Side-chain choices for a minibinder against a CobW/HypB/UreG domain protein

This site posed a problem of mixed chemistry: a binder had to cover aromatic and aliphatic side chains on the target's strands and helices while also accommodating the many acidic groups around them. The target was a CobW/HypB/UreG nucleotide-binding domain-containing protein from Eubacteriales, and the binder was a 66-residue minibinder with two helices.

Target sequence: MPKKDPIPVYIFTGFLESGKTRFIKEILADPGFTENERTALLLCEEGIEEYDEQELLRYGTALVPIESASRLTPNILKRVEQKYDPDRILIEYNGMWKLDDLTSVFPARWELYQIVTTVDASTFALYSANMGPMMFEHITTADLVVFNRCTDALKEMLYQKNIRAMNPRATIYLDDVDGNSEDYARNMPLPFDLNADIIDIGDEDYGLWYIDATGDPSKYDGKTIRFRAQVYVGGNVPSGSFVPGRFGMVCCADDVTFLGFLCRYPNAKDLKLRDWVRVTASVTVEALPQYRGEGPVLHAVEVVPADRPAEELVYFN

Starting binder sequence: GLSKEGRIKLMKVILFFLKKEAYMYFLNYINTEDPGDDGERFFKSYLKALKNYLKALKAFQEFLKQ

Structure prediction before any mutation:
């Protein structure tokens, strides 16, 4: 039988009353996330009465209580997977339980995608007094941090504490009691303007560009793109062509993959392996042996030297 | 309910999740390398994940115009 797809897992951490339940309910109610998807919500925290099980079912979400840490076993989690056959798993994790106790018992298909931490901002203000190490761990492990119940004074304190130094990579939001939200450091996905005369692809957008052009190349047919890339020549690259691309880091190791499309360019012979260039190219859709059907082929209008980017690898995080 | 700013945050968080799904399914596809049932299934899964992301991105962009 074919191997089944991995199941994305999202873990919500933070102390009881830090805002986990409210945030999970907001996410699960959004059809942009839940439409046509089966979701299992594992509840490892108090507060089952905060959830309306029938409402969750209307969103395609099954509520699954895990009443004690001793029930976190591979067999129990595998039975949950088999019973609900989910496309995604969300876990409202107990703020006092160790994250490793959960991740070490994941069934083979379960992959941790994101850790979300919620923090009561007033509790964080008392940080140095008592619960510092555990709260610090919640924040440093997170991919997304939401500070709840922020007053103006608490926001000022958070800015002066330089939370970015505690976690250089997380997206951080500061929420007040009135439902307003403020981004600690702006971090917003950027769209491509497919109607621009030249579609400018920034370094931070290269990964999205590559997967979009791979999956739906016709979207780019006849368009002109511009991006910074490293030159690949040699091997099986035809004369009069090169492959401008970027190395992508797979999330779990030293594995890097070169992400590029064939680019026809009359002066390709003048390019050197691993040079950094800025490429302006038109795109056609062609069937090539190395594609599983049709794929994008670039036709360079301009290739000029470029500086090495500050971040040479493309990360899929 | 949520203010406009709170709604923007929620939509950004959902985009954050969906982008990761698109990336991870894409990586599953390219790491298979073999044509066959597994390769085709992974390809279809990544296209679905990417479509979900782009649909949510379009909805977010429309919301910002309001």
């Amino acid at each position: 039988m074919p191997k089944k797809d991995p199941i994305p897992v999202y873990i919500f951490t933070g102390f009881l009353e830090s805002g986990k339940t409210r945030f999970i309910k907001e996410i699960l109610a959004d059809p942009g996330f839940t439409e046509n998807e089966r979701t299992a919500l594992l509840l490892c925290e108090e507060g089952i009465e905060e959830y309306d099980e029938q409402e969750l079912l209307r969103y395609g979400t099954a509520l699954v209580p895990i009443e004690s840490a001793s029930r976190l076993t591979p067999n129990i989690l595998k039975r949950v997977e088999q019973k609900y056959d989910p496309d995604r798993i969300l876990i409202e994790y107990n703020g006092m339980w160790k994250l490793d106790d959960l991740t070490s018992v994941f069934p083979a298909r379960w992959e941790l995608y994101q850790i979300v931490t919620t923090v009561d901002a007033s509790t964080f203000a008392l940080y140095s007094a008592n619960m510092g190490p555990m709260m610090f761990e919640h924040i440093t492990t997170a991919d997304l941090v939401v500070f709840n119940r922020c007053t103006d004074a608490l926001k000022e304190m958070l800015y002066q504490k330089n939370i970015r130094a505690m976690n250089p990579r997380a997206t951080i939001y500061l929420d007040d009691v009135d439902g307003n939200s403020e981004d600690y450091a702006r971090n917003m996905p950027l769209p491509f303007d497919l109607n621009a005369d030249i579609i400018d692809i920034g370094d931070e957008d290269y990964g999205l560009w590559y997967i979009d052009a791979t999956g739906d190349p016709s979207k780019y047919d006849g368009k002109t793109i511009r991006f910074r890339a490293q030159v690949y020549v040699g091997g099986n690259v035809p004369s009069g062509s090169f492959v401008p691309g970027r190395f992508g880091m797979v999330c779990c190791a030293d594995d890097v993959t070169f992400l590029g499309f064939l680019c026809r360019y009359p002066n390709a012979k003048d390019l050197k392996l691993r040079d950094w260039v800025r490429v302006t190219a038109s795109v056609t859709v062609e069937a090539l042996p190395q594609y599983r059907g049709e794929g994008p082929v670039l036709h360079a209008v301009e290739v000029v030297p470029a500086d090495r980017p500050a971040e040479e690898l493309v990360y899929f995080n | 309910g949520l203010s406009k700013e709170g709604r923007i945050k929620l939509m950004k968080v959902i985009l954050f999740f969906l982008k990761k799904e698109a990336y991870m399914y894409f990586l599953n596809y390219i790491n298979t390398e073999d044509p066959g049932d597994d390769g085709e299934r992974f390809f279809k899964s990544y296209l679905k994940a990417l479509k979900n992301y782009l649909k949510a991105l379009k909805a977010f962009q429309e919301f910002l115009k309001q």

All structures were computed, and each mutation's effect was judged from how the modelled interface was rated, with nothing measured. Every variant was built on and compared with the best one so far, called the working design.

1. Glu5→Arg with Leu57→Arg scored about level with the starting design, which was retained. Early in the binder's first helix, Glu5 had only grazed target Asn180 and Ser181, whereas arginine hydrogen-bonded to the Ser181 backbone. Position 57, in the second helix, had no lasting contact either way. The pose shifted, and the new bond brought no net benefit.

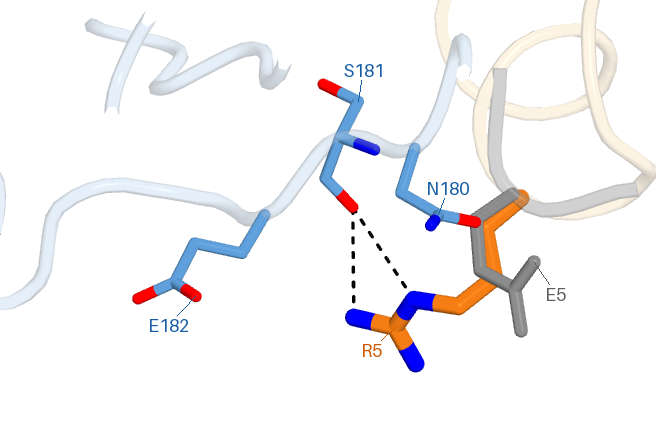
Glu5→Arg near target Asn180, Ser181 and Glu182, with the old side chain gray, the new one orange and target residues blue. Here and below, any dashes link polar atoms that lie close in one sampled model; some don't hold up in repeat predictions, and the text doesn't count them.

2. Leu18→Arg with Ser45→His was disfavored by the calculation. Leu18 had made only slight contact, while Arg18 bonded to the backbone of target Gly32 and Phe33 and paired with Glu37, but also lay near the target's positive Arg88. His45 kept serine's hydrogen bond to target Asp5. The binder moved, and its Gly6 and Phe17 lost backbone hydrogen bonds to target Gly179 and Tyr10, which may have outweighed the gains.

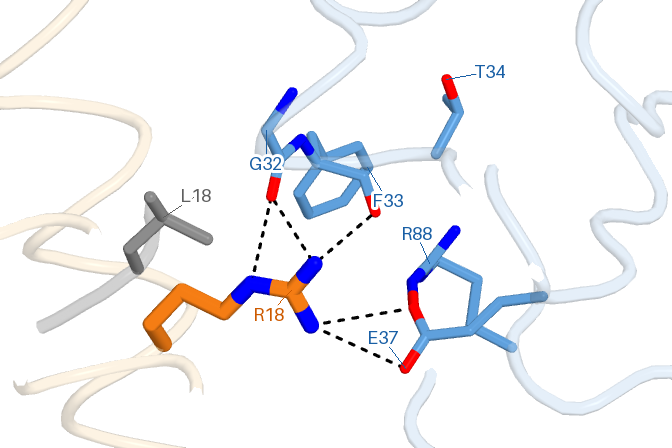
Leu18→Arg among target Gly32, Phe33, Glu37 and Arg88.

3. With Glu21→Ile and Asp38→Met, predicted affinity was far lower. Glu21, on the first helix, had hydrogen-bonded to target Tyr10 and formed a salt bridge with target Arg88, neither of which isoleucine can do. Asp38 had merely brushed target Pro2 and Lys3. Losing the glutamate seemed the likelier cause, but the mutations came together and the variant could not be placed reliably.

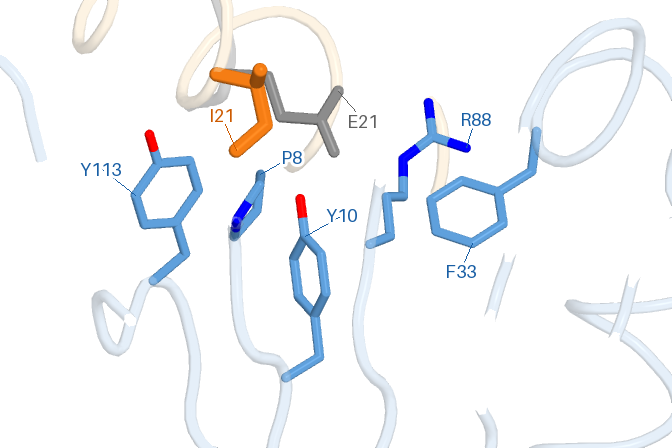
Glu21→Ile, laid onto the earlier pose, with target Pro8, Tyr10, Arg88 and Tyr113.

4. Phe17→Leu and Glu21→Asn together scored below the working design. The Phe17 ring had sat among target Tyr10, Phe12, Ile27, Phe33, Gln114 and Val116. Leucine would fill less of that largely hydrophobic pocket, and asparagine lacks glutamate's reach and charge. Either loss could have mattered, and the modelled pose was too uncertain to show new contacts.

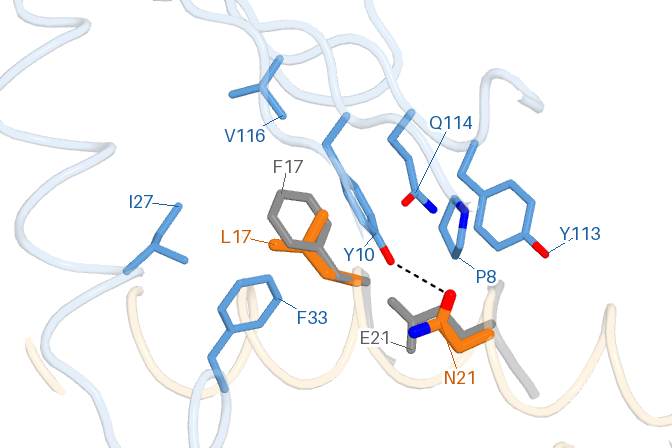
Phe17→Leu and Glu21→Asn with target residues including Tyr10, Ile27, Phe33 and Tyr113.

5. The design carrying Ile14→Gln and Tyr23→Trp was strongly disfavored by the calculation. Ile14 had rested against target Asp30 and Phe33, and Tyr23 against a separate target patch of Gly207, Leu208, Ile211 and Phe316. No dependable pose emerged. A polar amide beside Phe33 or a bulkier ring on the other patch could each have been responsible.

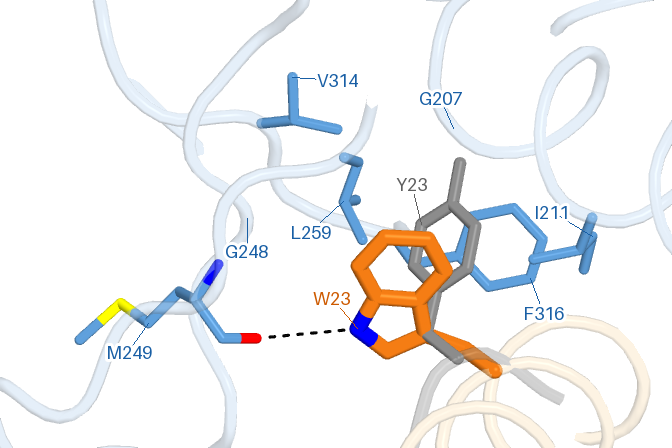
Tyr23→Trp near target Gly207, Ile211, Met249 and Phe316.

6. Pro35→Trp left predicted affinity essentially unchanged and was not kept. The proline, in the loop between the binder's helices, had no stable partner, while tryptophan reached target Arg292. Aromatic rings often lie favorably against arginine, but this peripheral contact apparently added little.

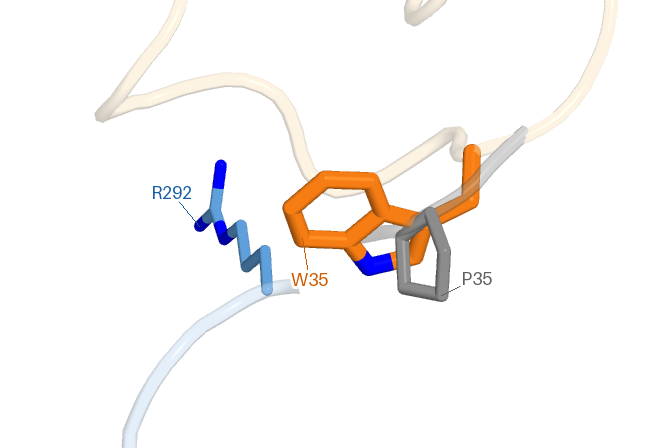
Pro35→Trp beside target Arg292.

7. Phe16→Met scored above the working design and was carried forward. On the first helix, phenylalanine had touched target Gln114 and Asp143; methionine kept both and added Leu144. Binder Ser3 also gained a backbone-to-backbone hydrogen bond with target Gly179. A flexible, unbranched side chain may have let the helix settle more easily than a rigid ring did.

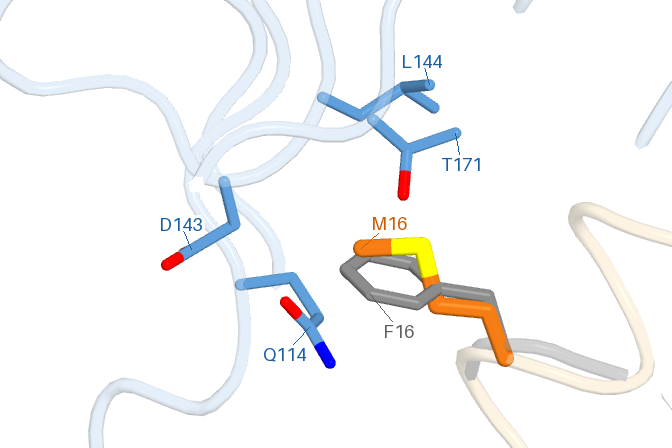
Phe16→Met with target Gln114, Asp143, Leu144 and Thr171.

8. After Val13→Ser, predicted affinity was much lower. Valine had lain against target Phe23 and Leu144 from the middle of the first helix, and the serine variant had no trustworthy pose. A small hydroxyl side chain probably matched this surface poorly, covering less of it and being costly to remove from water.

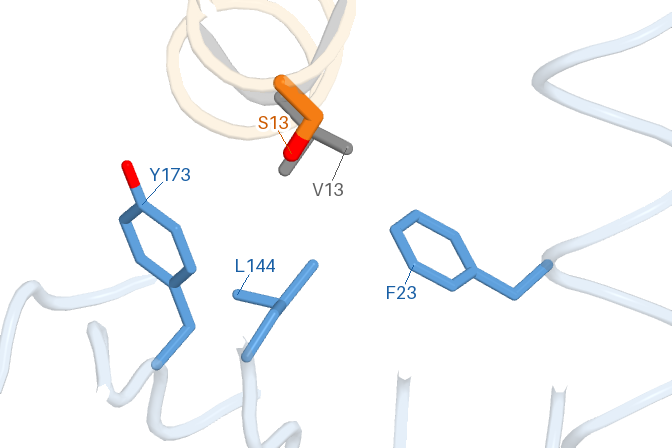
Val13→Ser, laid onto the earlier pose, with target Phe23, Leu144 and Tyr173.

9. Val13→Met, at the same position, scored far below the working design. Methionine still met target Phe23 and Leu144 and also reached Tyr173, but binder Ser3 and Gly6 lost their backbone bonds to target Gly179. The longer side chain may have pushed the start of the helix away. Together with the serine result, this suggested a need for both nonpolar character and compact size.

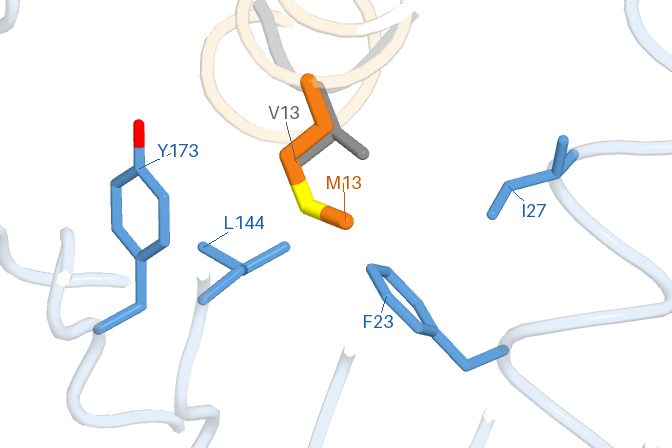
Val13→Met among target Phe23, Ile27, Leu144 and Tyr173.

10. Glu21→Trp was disfavored by the calculation. Tryptophan lay against target Pro8, Arg88 and Tyr113 as glutamate had, but the hydrogen bond to Tyr10 and the salt bridge to Arg88 disappeared, and the pose changed. In line with the isoleucine and asparagine designs, this single mutation suggested that packing could not replace the carboxylate's polar interactions.

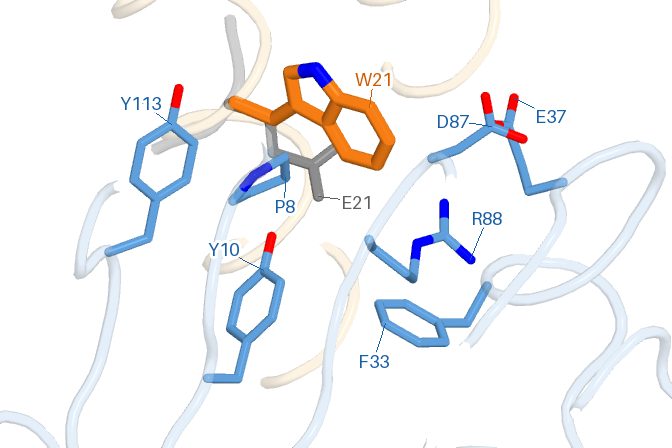
Glu21→Trp with target Pro8, Tyr10, Arg88 and Tyr113.

11. Lys4→Arg with Phe42→Ala gave higher predicted affinity, and both entered the working design. Neither residue at position 4 held a target contact. On the second helix, alanine gave up most of phenylalanine's contact with target Asp5, while binder Tyr25 gained one with target Pro8. Removing a bulky ring may have made room for the target's N-terminal segment, though neither mutation was tested alone.

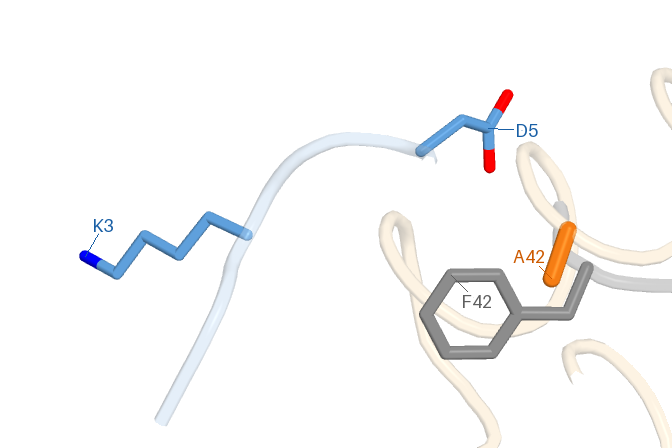
Phe42→Ala near target Lys3 and Asp5.

12. Tyr25→Phe was neither favored nor disfavored, so tyrosine stayed. Late in the first helix, it had touched target Asp5 and Pro8 and hydrogen-bonded to the Pro6 backbone. Phenylalanine lost that bond but lay against all three residues, and binder Lys20 picked up contacts with target Phe316 and Asn317. The hydroxyl appeared dispensable.

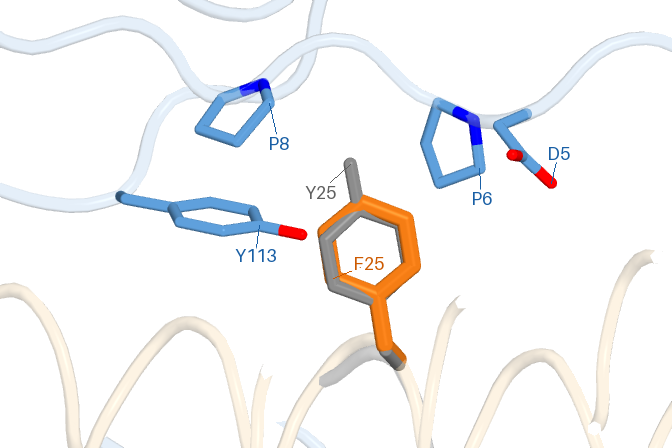
Tyr25→Phe, with the old binder laid onto the new pose, beside target Asp5, Pro6, Pro8 and Tyr113.

13. Arg41→Glu scored below the working design. From the second helix, arginine had hydrogen-bonded to the backbone of target Lys3 and leaned on Asp5. Glutamate lost the bond and scarcely reached Asp5. The likely costs were a missing hydrogen-bond donor and a negative charge near an acidic residue, which new contacts from binder Tyr23 and Leu27 did not offset.

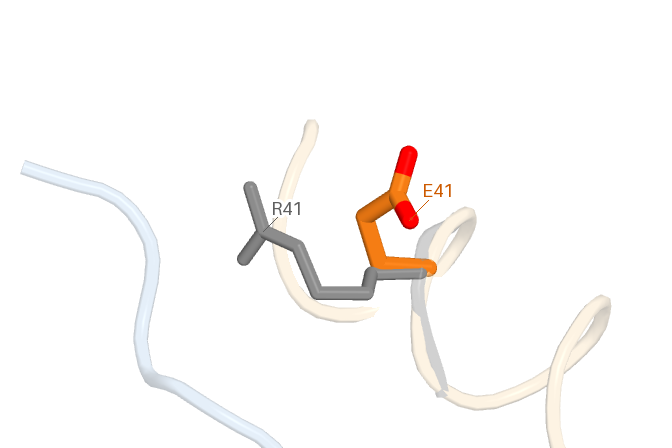
Arg41→Glu, with the old binder laid onto the new pose and no target residue close enough to draw.

14. Tyr25→Phe combined with Leu47→Gln was favored by the calculation, and both were carried forward. Phe25 again lay against target Asp5, Pro6 and Pro8, while position 47 on the second helix had no persistent contact before or after. Since Tyr25→Phe alone had been neutral, the gain seemed to need Gln47, by itself or in combination. The contacts did not explain why.

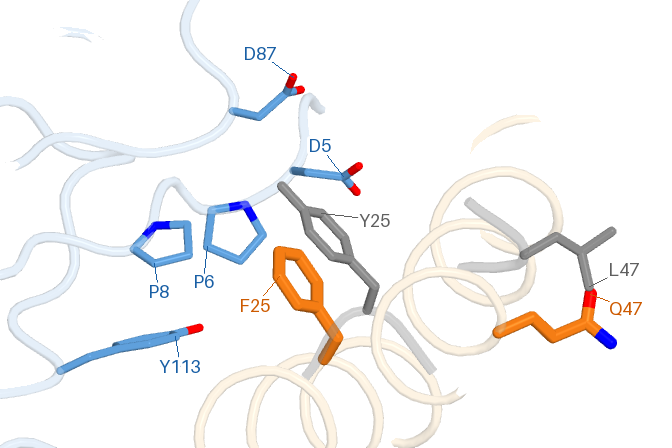
Tyr25→Phe and Leu47→Gln with target Asp5, Pro6, Pro8, Asp87 and Tyr113.

15. For Lys9→Trp with Ser45→Lys, predicted affinity was far lower. Lys9 had lain along target Tyr173 and Ser181 and formed a salt bridge with Asp175. Tryptophan reached target Phe23 and Val146 but lost that charge pairing, and binder Ser3 lost its backbone bond to target Gly179. Lys45 traded a hydrogen bond to target Asp5 for a salt bridge with Asp87. Either exchange could have caused the drop.

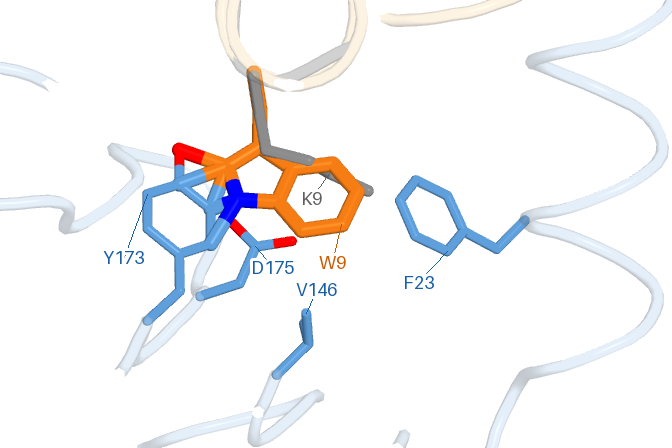
Lys9→Trp, with the old binder laid onto the new pose, among target Phe23, Val146, Tyr173 and Asp175.

16. Lys9→Ile with Phe17→Leu scored below the working design. Isoleucine preserved the contacts with target Tyr173 and Ser181 but could not pair with Asp175. Leu17 kept the backbone hydrogen bond to target Tyr10 yet no longer reached Phe12, Ile27 or Val116, and the binder shifted. A lost salt bridge and an underfilled pocket were both plausible causes, consistent with the earlier designs at these positions.

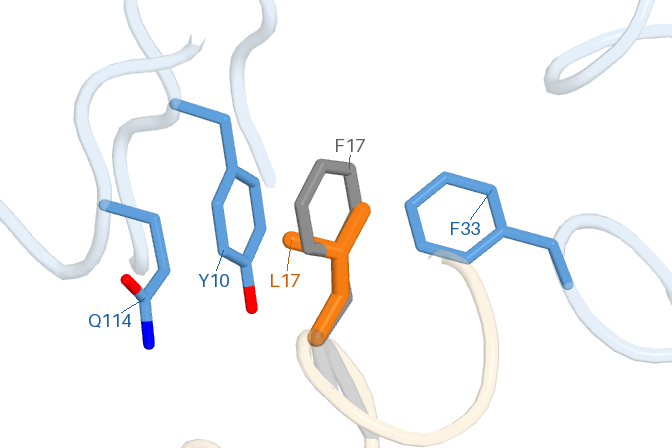
Phe17→Leu, with the old binder laid onto the new pose, beside target Tyr10, Phe33 and Gln114.

Design 14 was the best overall, scoring far above the start with a confidently predicted interface. It carried Lys4→Arg, Phe16→Met, Tyr25→Phe, Phe42→Ala and Leu47→Gln.

Final binder sequence: GLSREGRIKLMKVILMFLKKEAYMFFLNYINTEDPGDDGERAFKSYQKALKNYLKALKAFQEFLKQ

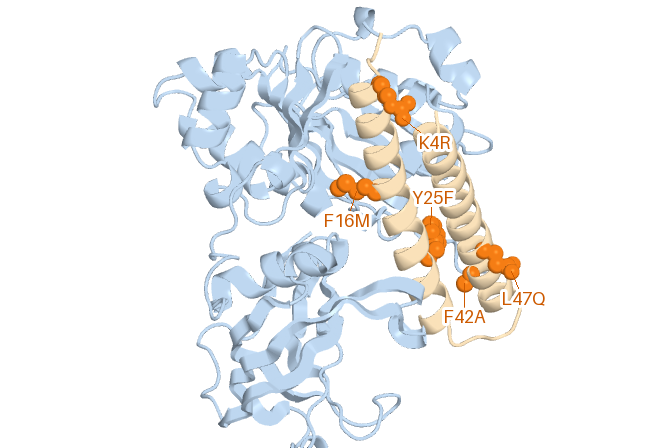
The final complex, with the target pale blue, the binder pale orange and side chains that differ from the start as orange spheres.

The predictions favored a binder whose first helix presented a closely fitted nonpolar face. That meant compact Val13 against target Phe23 and Leu144, flexible Met16 near target Asp143 and, on the evidence of paired mutations only, Ile14 on target Phe33 and aromatic Phe17 in the pocket. Either tyrosine or phenylalanine suited binder position 25 beside the target's prolines.

Around that face, the calculation preferred matched polar groups: binder Glu21 for target Tyr10 and Arg88, Arg41 for target Lys3 and Asp5, and probably Lys9 for target Asp175 and small Ser45 for target Asp5. The changes to avoid, by these predictions, were a polar or longer side chain at 13, loss of the carboxylate at 21 and an acid at 41. Larger residues that added contacts also scored poorly in designs that lost the backbone bonds from binder Ser3 or Gly6 to target Gly179.